User: What chemical problem does this site pose for a binder?

Reply: The target is the 8-oxo-dGTP pyrophosphatase MutT, a NUDIX enzyme from Rhizobium wenxiniae. The site spans strands rich in small nonpolar side chains, with histidine and threonine among them, and a helical region bearing charged groups. A binder must cover the greasy surface without leaving polar groups buried and unpaired. All structures and binding changes here come from computer modelling, not from measurement.

User: The target sequence is: MSILLITTRETRRWTIPKGWPIKGLKPHEVAQREAWEEAGAKGRAKRKPLGHFTYIKWLAGDEAVPACVAVHVMEVKHMKKNFPERGERRLDWVSPAEATRMVAEPDLQALFRKLEFRYSR

The starting design, an 88-residue minibinder, is: NLSEEDEYYQDYGADMEARLARRILRRNRGRMSPRLRRYMEVHIRLFERMSAGTATIADLRRQRRLYRALSPRDRALLDEAYDEEYGR

The predicted pose of the binder on its target:
């Protein structure tokens, strides 16, 4: 099993595709759109969340606040070469163990372990 | 075929998470360790402060410190409790 990670645009930190709520879309539908826009990944996201994680959101002027993300699992059916944010981020397919070492958030690391446990049975 | 699992998400309301976590604590308190109960209380407070716009990075660091201290059994119970709520 491999997990798709991307780098953030500004700080180049490894994370999963993520985005803000979109009016008229359910949470898992937003997750599908963000995976497409940021990574060219097509697939179907599960409606039930895997969990959530918190991260540090940097604001202008060196201020930072906590932010939260609900995480949905999407089985990637197809990767496209041409997609909206092509070239803006690095992409990598990694094992759950590698993903855990690449991200900073402890609750996100725990979600990778949860995913591995759930889908290894 | 590229039928591999991908994780992604969207930011959701901190108020909703605080309410969810309160339900989890209420329904599972009797089988939680004292350490897990303390984590849940701090977690709920963090999300209430996020909802009110008053949360700080110190609040997050406190919650993370308690999370890292949870045993594997605590984490398994927590995961199970969240899954039960998501399935309702």
């Amino acid at each position: 099993m491999s997990i798709l990670l991307i780098t953030t645009r500004e700080t180049r930190r490894w994370t999963i595709p993520k985005g803000w709520p979109i009016k008229g879309l359910k949470p898992h539908e937003v997750a599908q759109r963000e995976a497409w826009e940021e990574a060219g990944a097509k697939g179907r996201a599960k409606r039930k969340p895997l969990g959530h994680f918190t991260y540090i959101k940097w604001l202008a002027g060196d201020e930072a606040v906590p932010a939260c993300v609900a995480v949905h699992v999407m089985e990637v059916k197809h990767m496209k070469k041409n997609f909206p944010e092509r070239g803006e981020r690095r992409l990598d397919w990694v094992s759950p163990a590698e993903a855990t070492r690449m991200v900073a958030e402890p609750d996100l690391q725990a979600l990778f372990r949860k995913l591995e446990f759930r889908y290894s049975r | 075929n590229l039928s591999e699992e991908d994780e992604y998400y969207q930011d959701y309301g901190a108020d909703m998470e605080a309410r969810l976590a309160r339900r989890i604590l209420r329904r599972n308190r009797g089988r939680m360790s004292p350490r897990l109960r303390r984590y849940m209380e701090v977690h709920i407070r963090l999300f209430e402060r996020m909802s009110a716009g008053t949360a700080t990075i110190a609040d997050l660091r406190r919650q993370r410190r308690l999370y890292r201290a949870l045993s594997p059994r605590d984490r398994a119970l927590l995961d199970e409790a969240y899954d039960e709520e998501y399935g309702r």

What happens with E to L at position 7 together with R to A at position 64?

Reply: The pair is predicted to be very harmful. Binder E7 lies against target I16, V71, F112 and L115, while R64, in the third helix, hydrogen-bonds to the backbone of target T54 and rests on P106. Alanine cannot make that side-chain bond, but the variant has no reliable pose, and neither swap can be singled out.

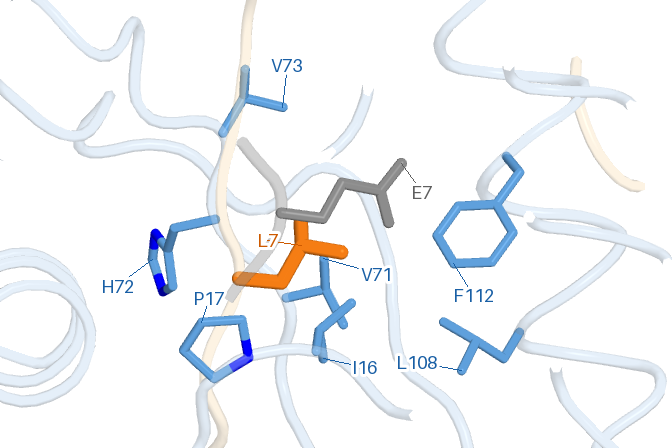
E to L at position 7 near target I16, V71 and F112, with the old side chain gray, the new one orange and the target's residues blue. Throughout, dashed lines are the polar contacts of just the one model drawn; only those that persist from model to model count as bonds in the text.

User: What about D to N at position 6?

Reply: This is predicted to be harmless, with no real gain. In the binder's short strand, D6 touches target L4 and V76 and makes a backbone hydrogen bond with M74. The pose shifts, and N6 only grazes target W20, suggesting that the original pairing matters little. The start remains the working design.

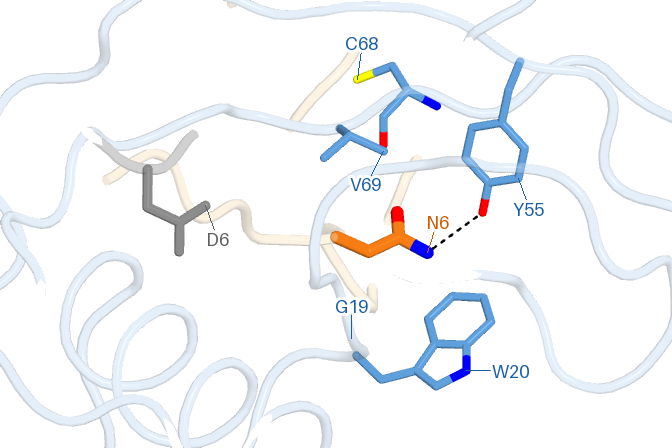
D to N at position 6, with the old binder laid onto the new pose near target G19, W20 and Y55.

User: And Q to E at position 10?

Reply: The prediction is neutral. Binder loop residue Q10 meets target P27 and V30 and pairs its backbone with A70, whereas E10 rests on target W20. The added charge is tolerated, but the swap is not kept.

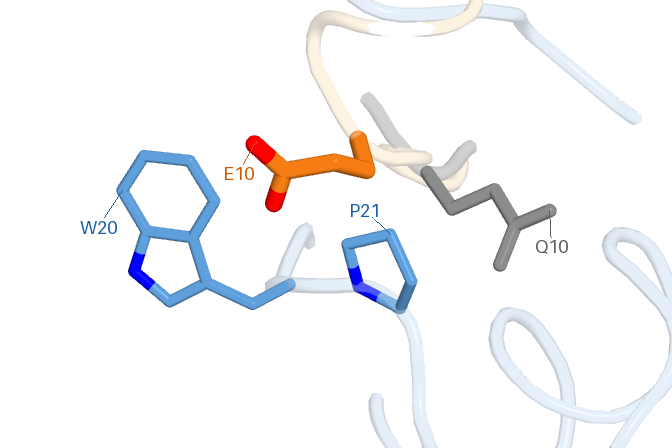
Q to E at position 10, with the old binder laid onto the new pose beside target W20 and P21.

User: How does Y to I at position 67 fare?

Reply: It is predicted to be helpful, and it enters the working design. In the third helix, Y67 covers target P106, D107 and A110. Isoleucine keeps P106 and D107, while binder R75 now reaches A110. Binder E7 and Y9 also pick up target P17 and W20, respectively. A compact nonpolar side chain may let the helices settle better than the long ring does.

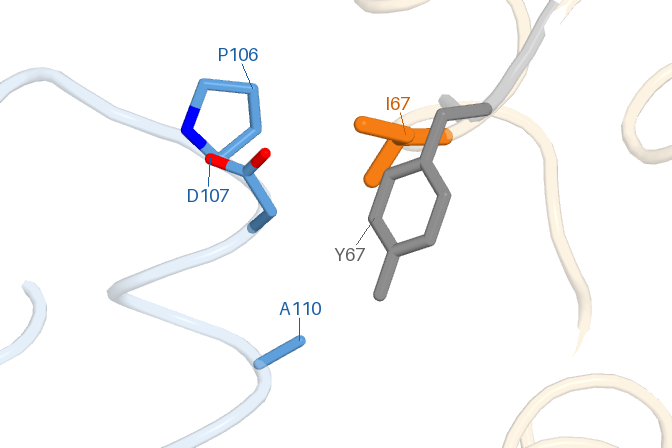
Y to I at position 67, facing target P106, D107 and A110.

User: What does E to Y at position 7 do?

Reply: It comes out as harmless in the prediction. Binder E7 now touches target P17 and hydrogen-bonds to the K18 backbone. Tyrosine finds no lasting partner and the pose moves, so those contacts appear dispensable. E7 stays.

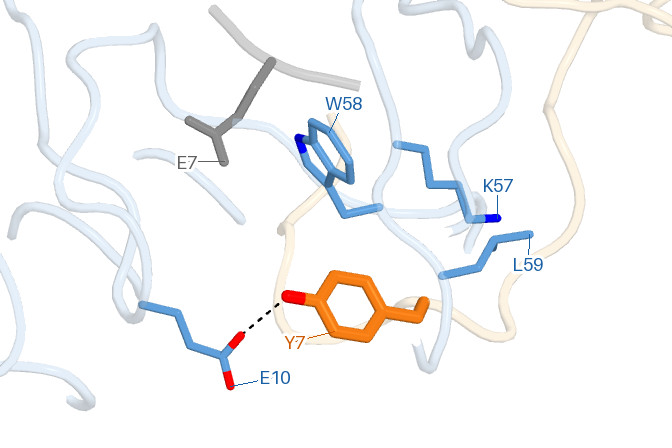
E to Y at position 7, with the old binder laid onto the new pose near target K57, W58 and L59.

User: Suppose a round combines E to R at position 5 with D to N at position 6?

Reply: Together they are predicted to be helpful, and both join the working design. Binder E5 only brushes the target around H72 and M74, but R5 lies against P17, A31 and A35 and makes a backbone hydrogen bond with H72. Position 6 touches lightly before and after. Arginine's long chain may provide useful packing, although this round cannot divide the credit.

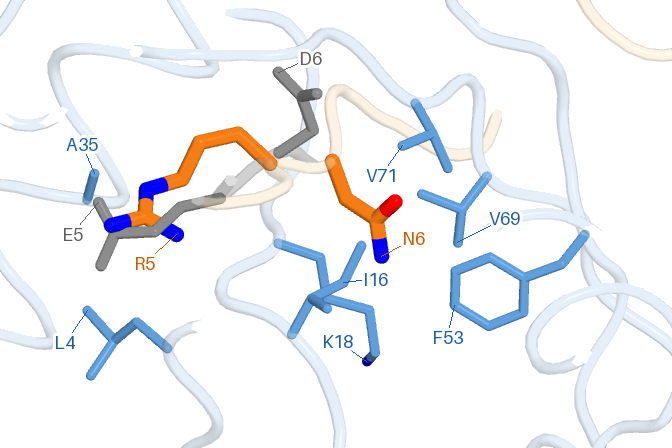
E to R at position 5 and D to N at position 6, near target I16, K18, A35 and V71.

User: What about Q to F at position 10 with I to T at position 57?

Reply: That combination is predicted to be very harmful. Binder Q10 only skims target W20, and F10 has no stable contact. I57, in the third helix, fits against target I56, A64, V65 and P66, of which threonine keeps just A64. A smaller, polar residue on this greasy patch is a plausible cause, though the swaps are not separated.

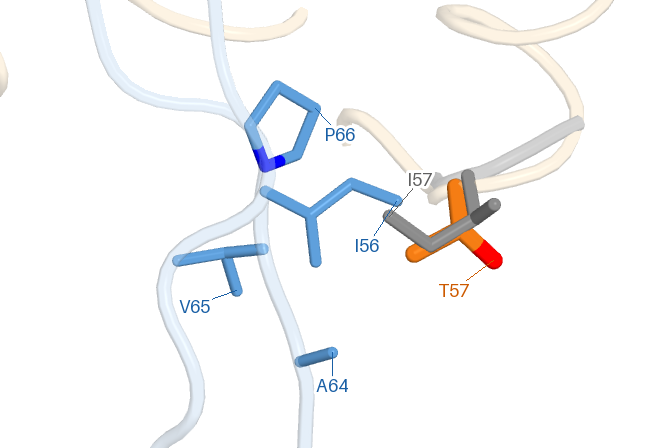
I to T at position 57, beside target I56, A64, V65 and P66.

User: Does L to M at position 2 matter?

Reply: No real change is predicted. Near the binder's amino terminus, L2 touches target M1, E75 and Y119. Methionine holds none of these in a shifted pose, so they probably contribute little. The working design keeps L2.

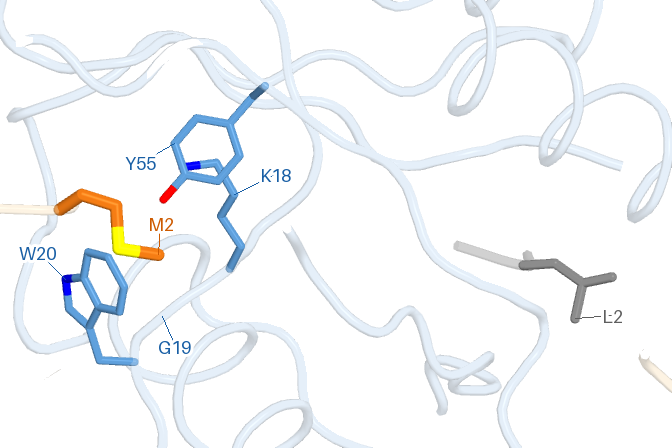
L to M at position 2, with the old binder laid onto the new pose near target K18, G19 and W20.

User: And E to V at position 7 alongside Y to F at position 86?

Reply: The predicted effect is strongly harmful. Binder position 7 trades a backbone hydrogen bond with target G19 for packing against K18 and V69. In the fourth helix, Y86 lies on target P49 and G51, while F86 meets K48 instead. Position 7 tolerates tyrosine, which casts suspicion on position 86 without settling the matter.

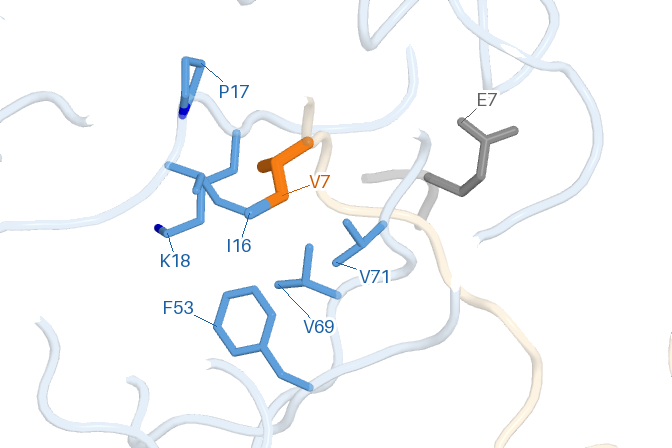
E to V at position 7, with the old binder laid onto the new pose near target I16, K18 and V69.

User: What comes of E to T at position 17?

Reply: The swap is predicted to be harmless. E17, in the binder's first helix, touches and hydrogen-bonds to target H52, and threonine keeps only the touch. As the pose shifts, binder M50 and L60 take over target T54 from F47. The hydrogen bond seems optional, but with no gain, E17 stays.

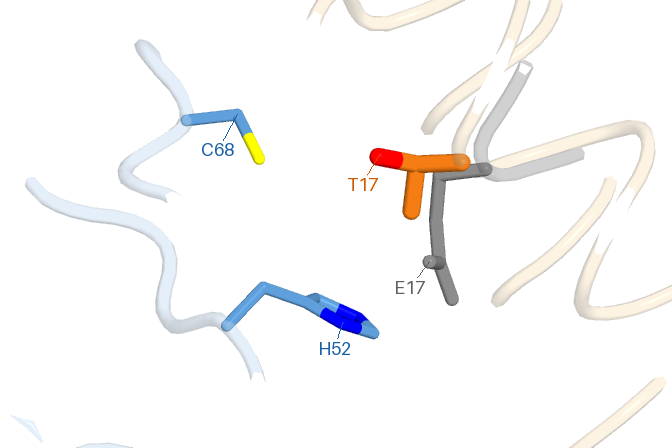
E to T at position 17, near target H52 and C68.

User: How about R to K at position 5?

Reply: This one is predicted to be harmful. Binder K5 moves to target G19 and W20, giving up the packing on P17, A31 and A35 and the backbone bond with H72. Both residues are positive, so arginine's reach or flat guanidinium group may matter beyond its charge.

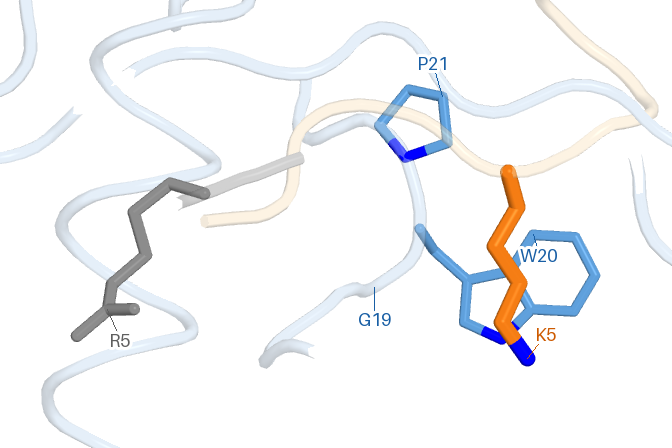
R to K at position 5, with the old binder laid onto the new pose beside target G19, W20 and P21.

User: What does Y to F at position 86 do alone?

Reply: It is predicted to be very harmful. Binder Y86 sits on target P49 and G51, and with phenylalanine no dependable pose emerges. This swap could therefore account for the earlier loss alongside V7. Only a hydroxyl is removed, yet no hydrogen bond is seen for it, so the contacts leave the size of the effect unexplained.

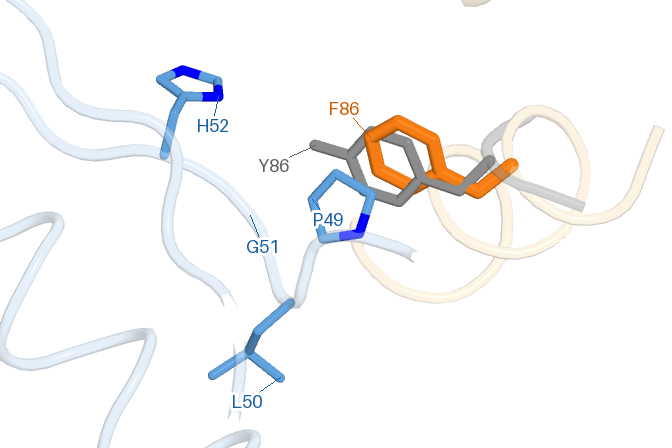
Y to F at position 86, with the variant laid onto the earlier pose by target P49, L50, G51 and H52.

User: And Y to F at position 9?

Reply: The prediction is that it is harmful. In the binder's loop, Y9 touches target W20 and C68. F9 keeps W20 but exchanges C68 for P21 as the pose shifts. The hydroxyl may help orient the ring, though the contacts do not show how. Y9 stays.

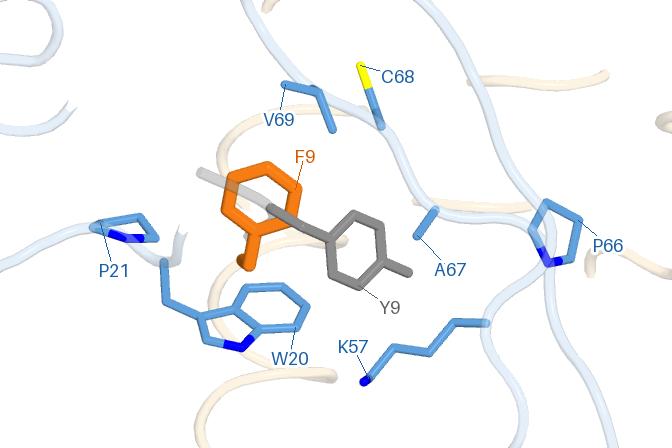
Y to F at position 9, near target W20, P21 and C68.

User: What happens with L to S at position 2?

Reply: It is predicted to be harmless and is not carried forward. Binder L2's contacts with target M1, E75 and Y119 dwindle to a faint touch on E75, and the pose moves. With methionine also tolerated, this position appears to need no particular side chain.

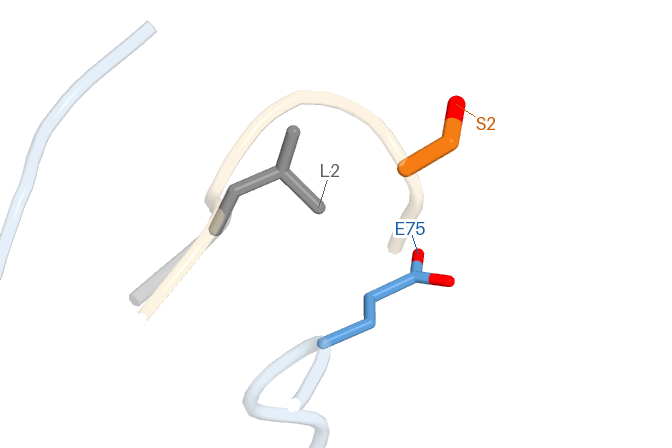
L to S at position 2, with the old binder laid onto the new pose near target E75.

User: How does I to V at position 57 turn out?

Reply: A very harmful effect is predicted. Binder V57 still touches target I56 and A64 but loses V65 and P66. The pose shifts, binder F47 leaves target H52, and new contacts from Y9 and Q10 do not compensate. Valine is nonpolar but a carbon shorter, so filling this patch seems to matter, which also fits the round with threonine.

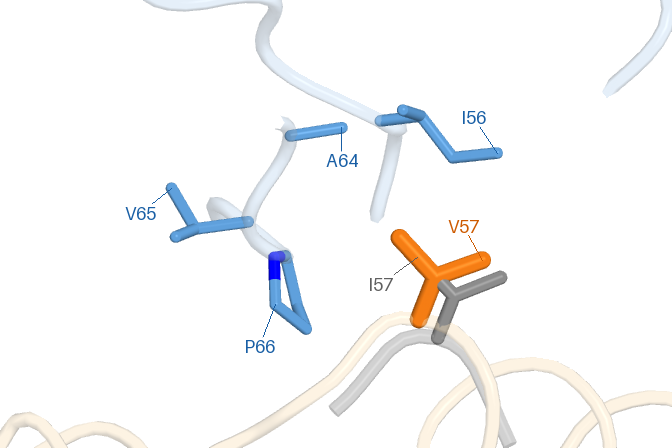
I to V at position 57, against target I56, A64, V65 and P66.

User: What about H to N at position 43?

Reply: It is predicted to be helpful and becomes part of the working design. In the second helix, binder H43 presses on target H52, whereas the smaller asparagine hardly reaches it. The pose adjusts, with binder M50 and L60 replacing F47 on target T54. That same exchange brings no gain with T17, so relief of crowding at H52 may be the better explanation.

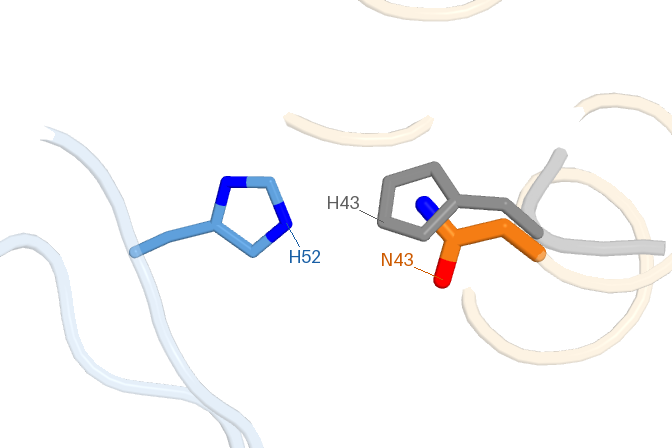
H to N at position 43, next to target H52.

User: And Y to M at position 12?

Reply: Its predicted effect is neutral. Y12, in the binder's first helix, has no consistent target contact by now, while methionine reaches target A70. That small nonpolar contact apparently adds little, and Y12 stays.

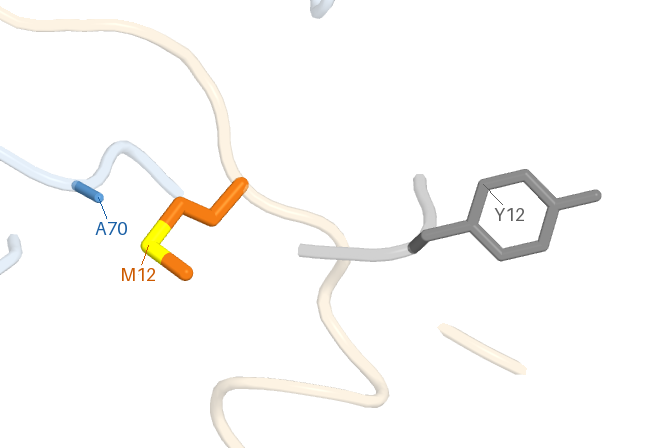
Y to M at position 12, with the old binder laid onto the new pose near target A70.

User: What does A to S at position 55 do?

Reply: It is predicted to be harmless, without being an improvement. In the loop before the binder's third helix, both alanine and serine rest on target P66, so there seems to be room for a hydroxyl. A55 is retained.

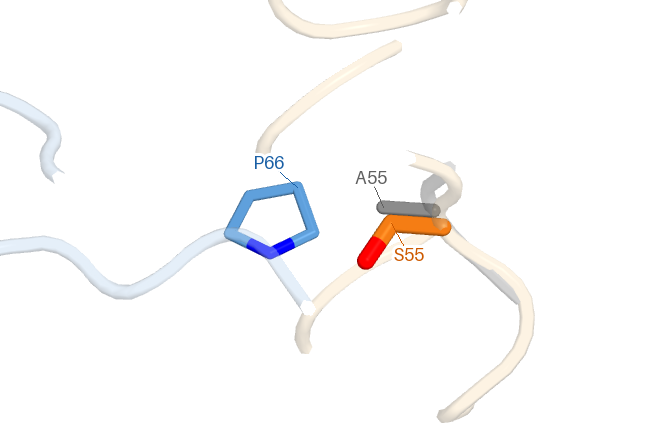
A to S at position 55, beside target P66.

User: Which design is best overall?

Reply: It is the working design carrying R5, N6, N43 and I67. It is predicted to bind far better than the start, with a confidently modelled interface.

Its sequence is: NLSERNEYYQDYGADMEARLARRILRRNRGRMSPRLRRYMEVNIRLFERMSAGTATIADLRRQRRLIRALSPRDRALLDEAYDEEYGR

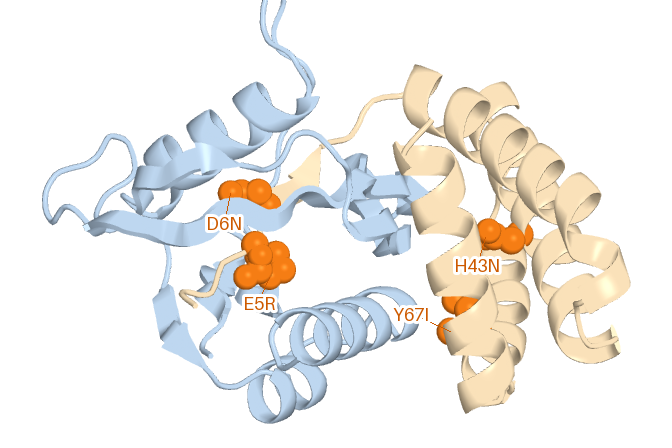
The final complex, with the target pale blue, the binder pale orange and side chains that differ from the start as orange spheres.

User: So what does this target want from a binder?

Reply: The predictions favor close nonpolar packing over target T54, I56 and A64 through C68, supplied by binder L46, F47, M50, I57 and L60. They also favor Y86 against target P49 and G51, compact I67 against P106, and a small residue such as N43 near H52. Binder R64 bonds to the target T54 backbone, and D83 forms salt bridges with target K114 and R118, although neither is tested alone.

Near the binder's amino terminus, arginine is preferred to lysine at position 5 and tyrosine to phenylalanine at position 9. That segment's contacts keep changing, however, and R5 has no steady one in the final model. Binder positions 2, 12, 17 and 55 tolerate the swaps tried. Above all, the predictions argue against shortening I57 or removing the hydroxyl of Y86, however conservative those swaps look.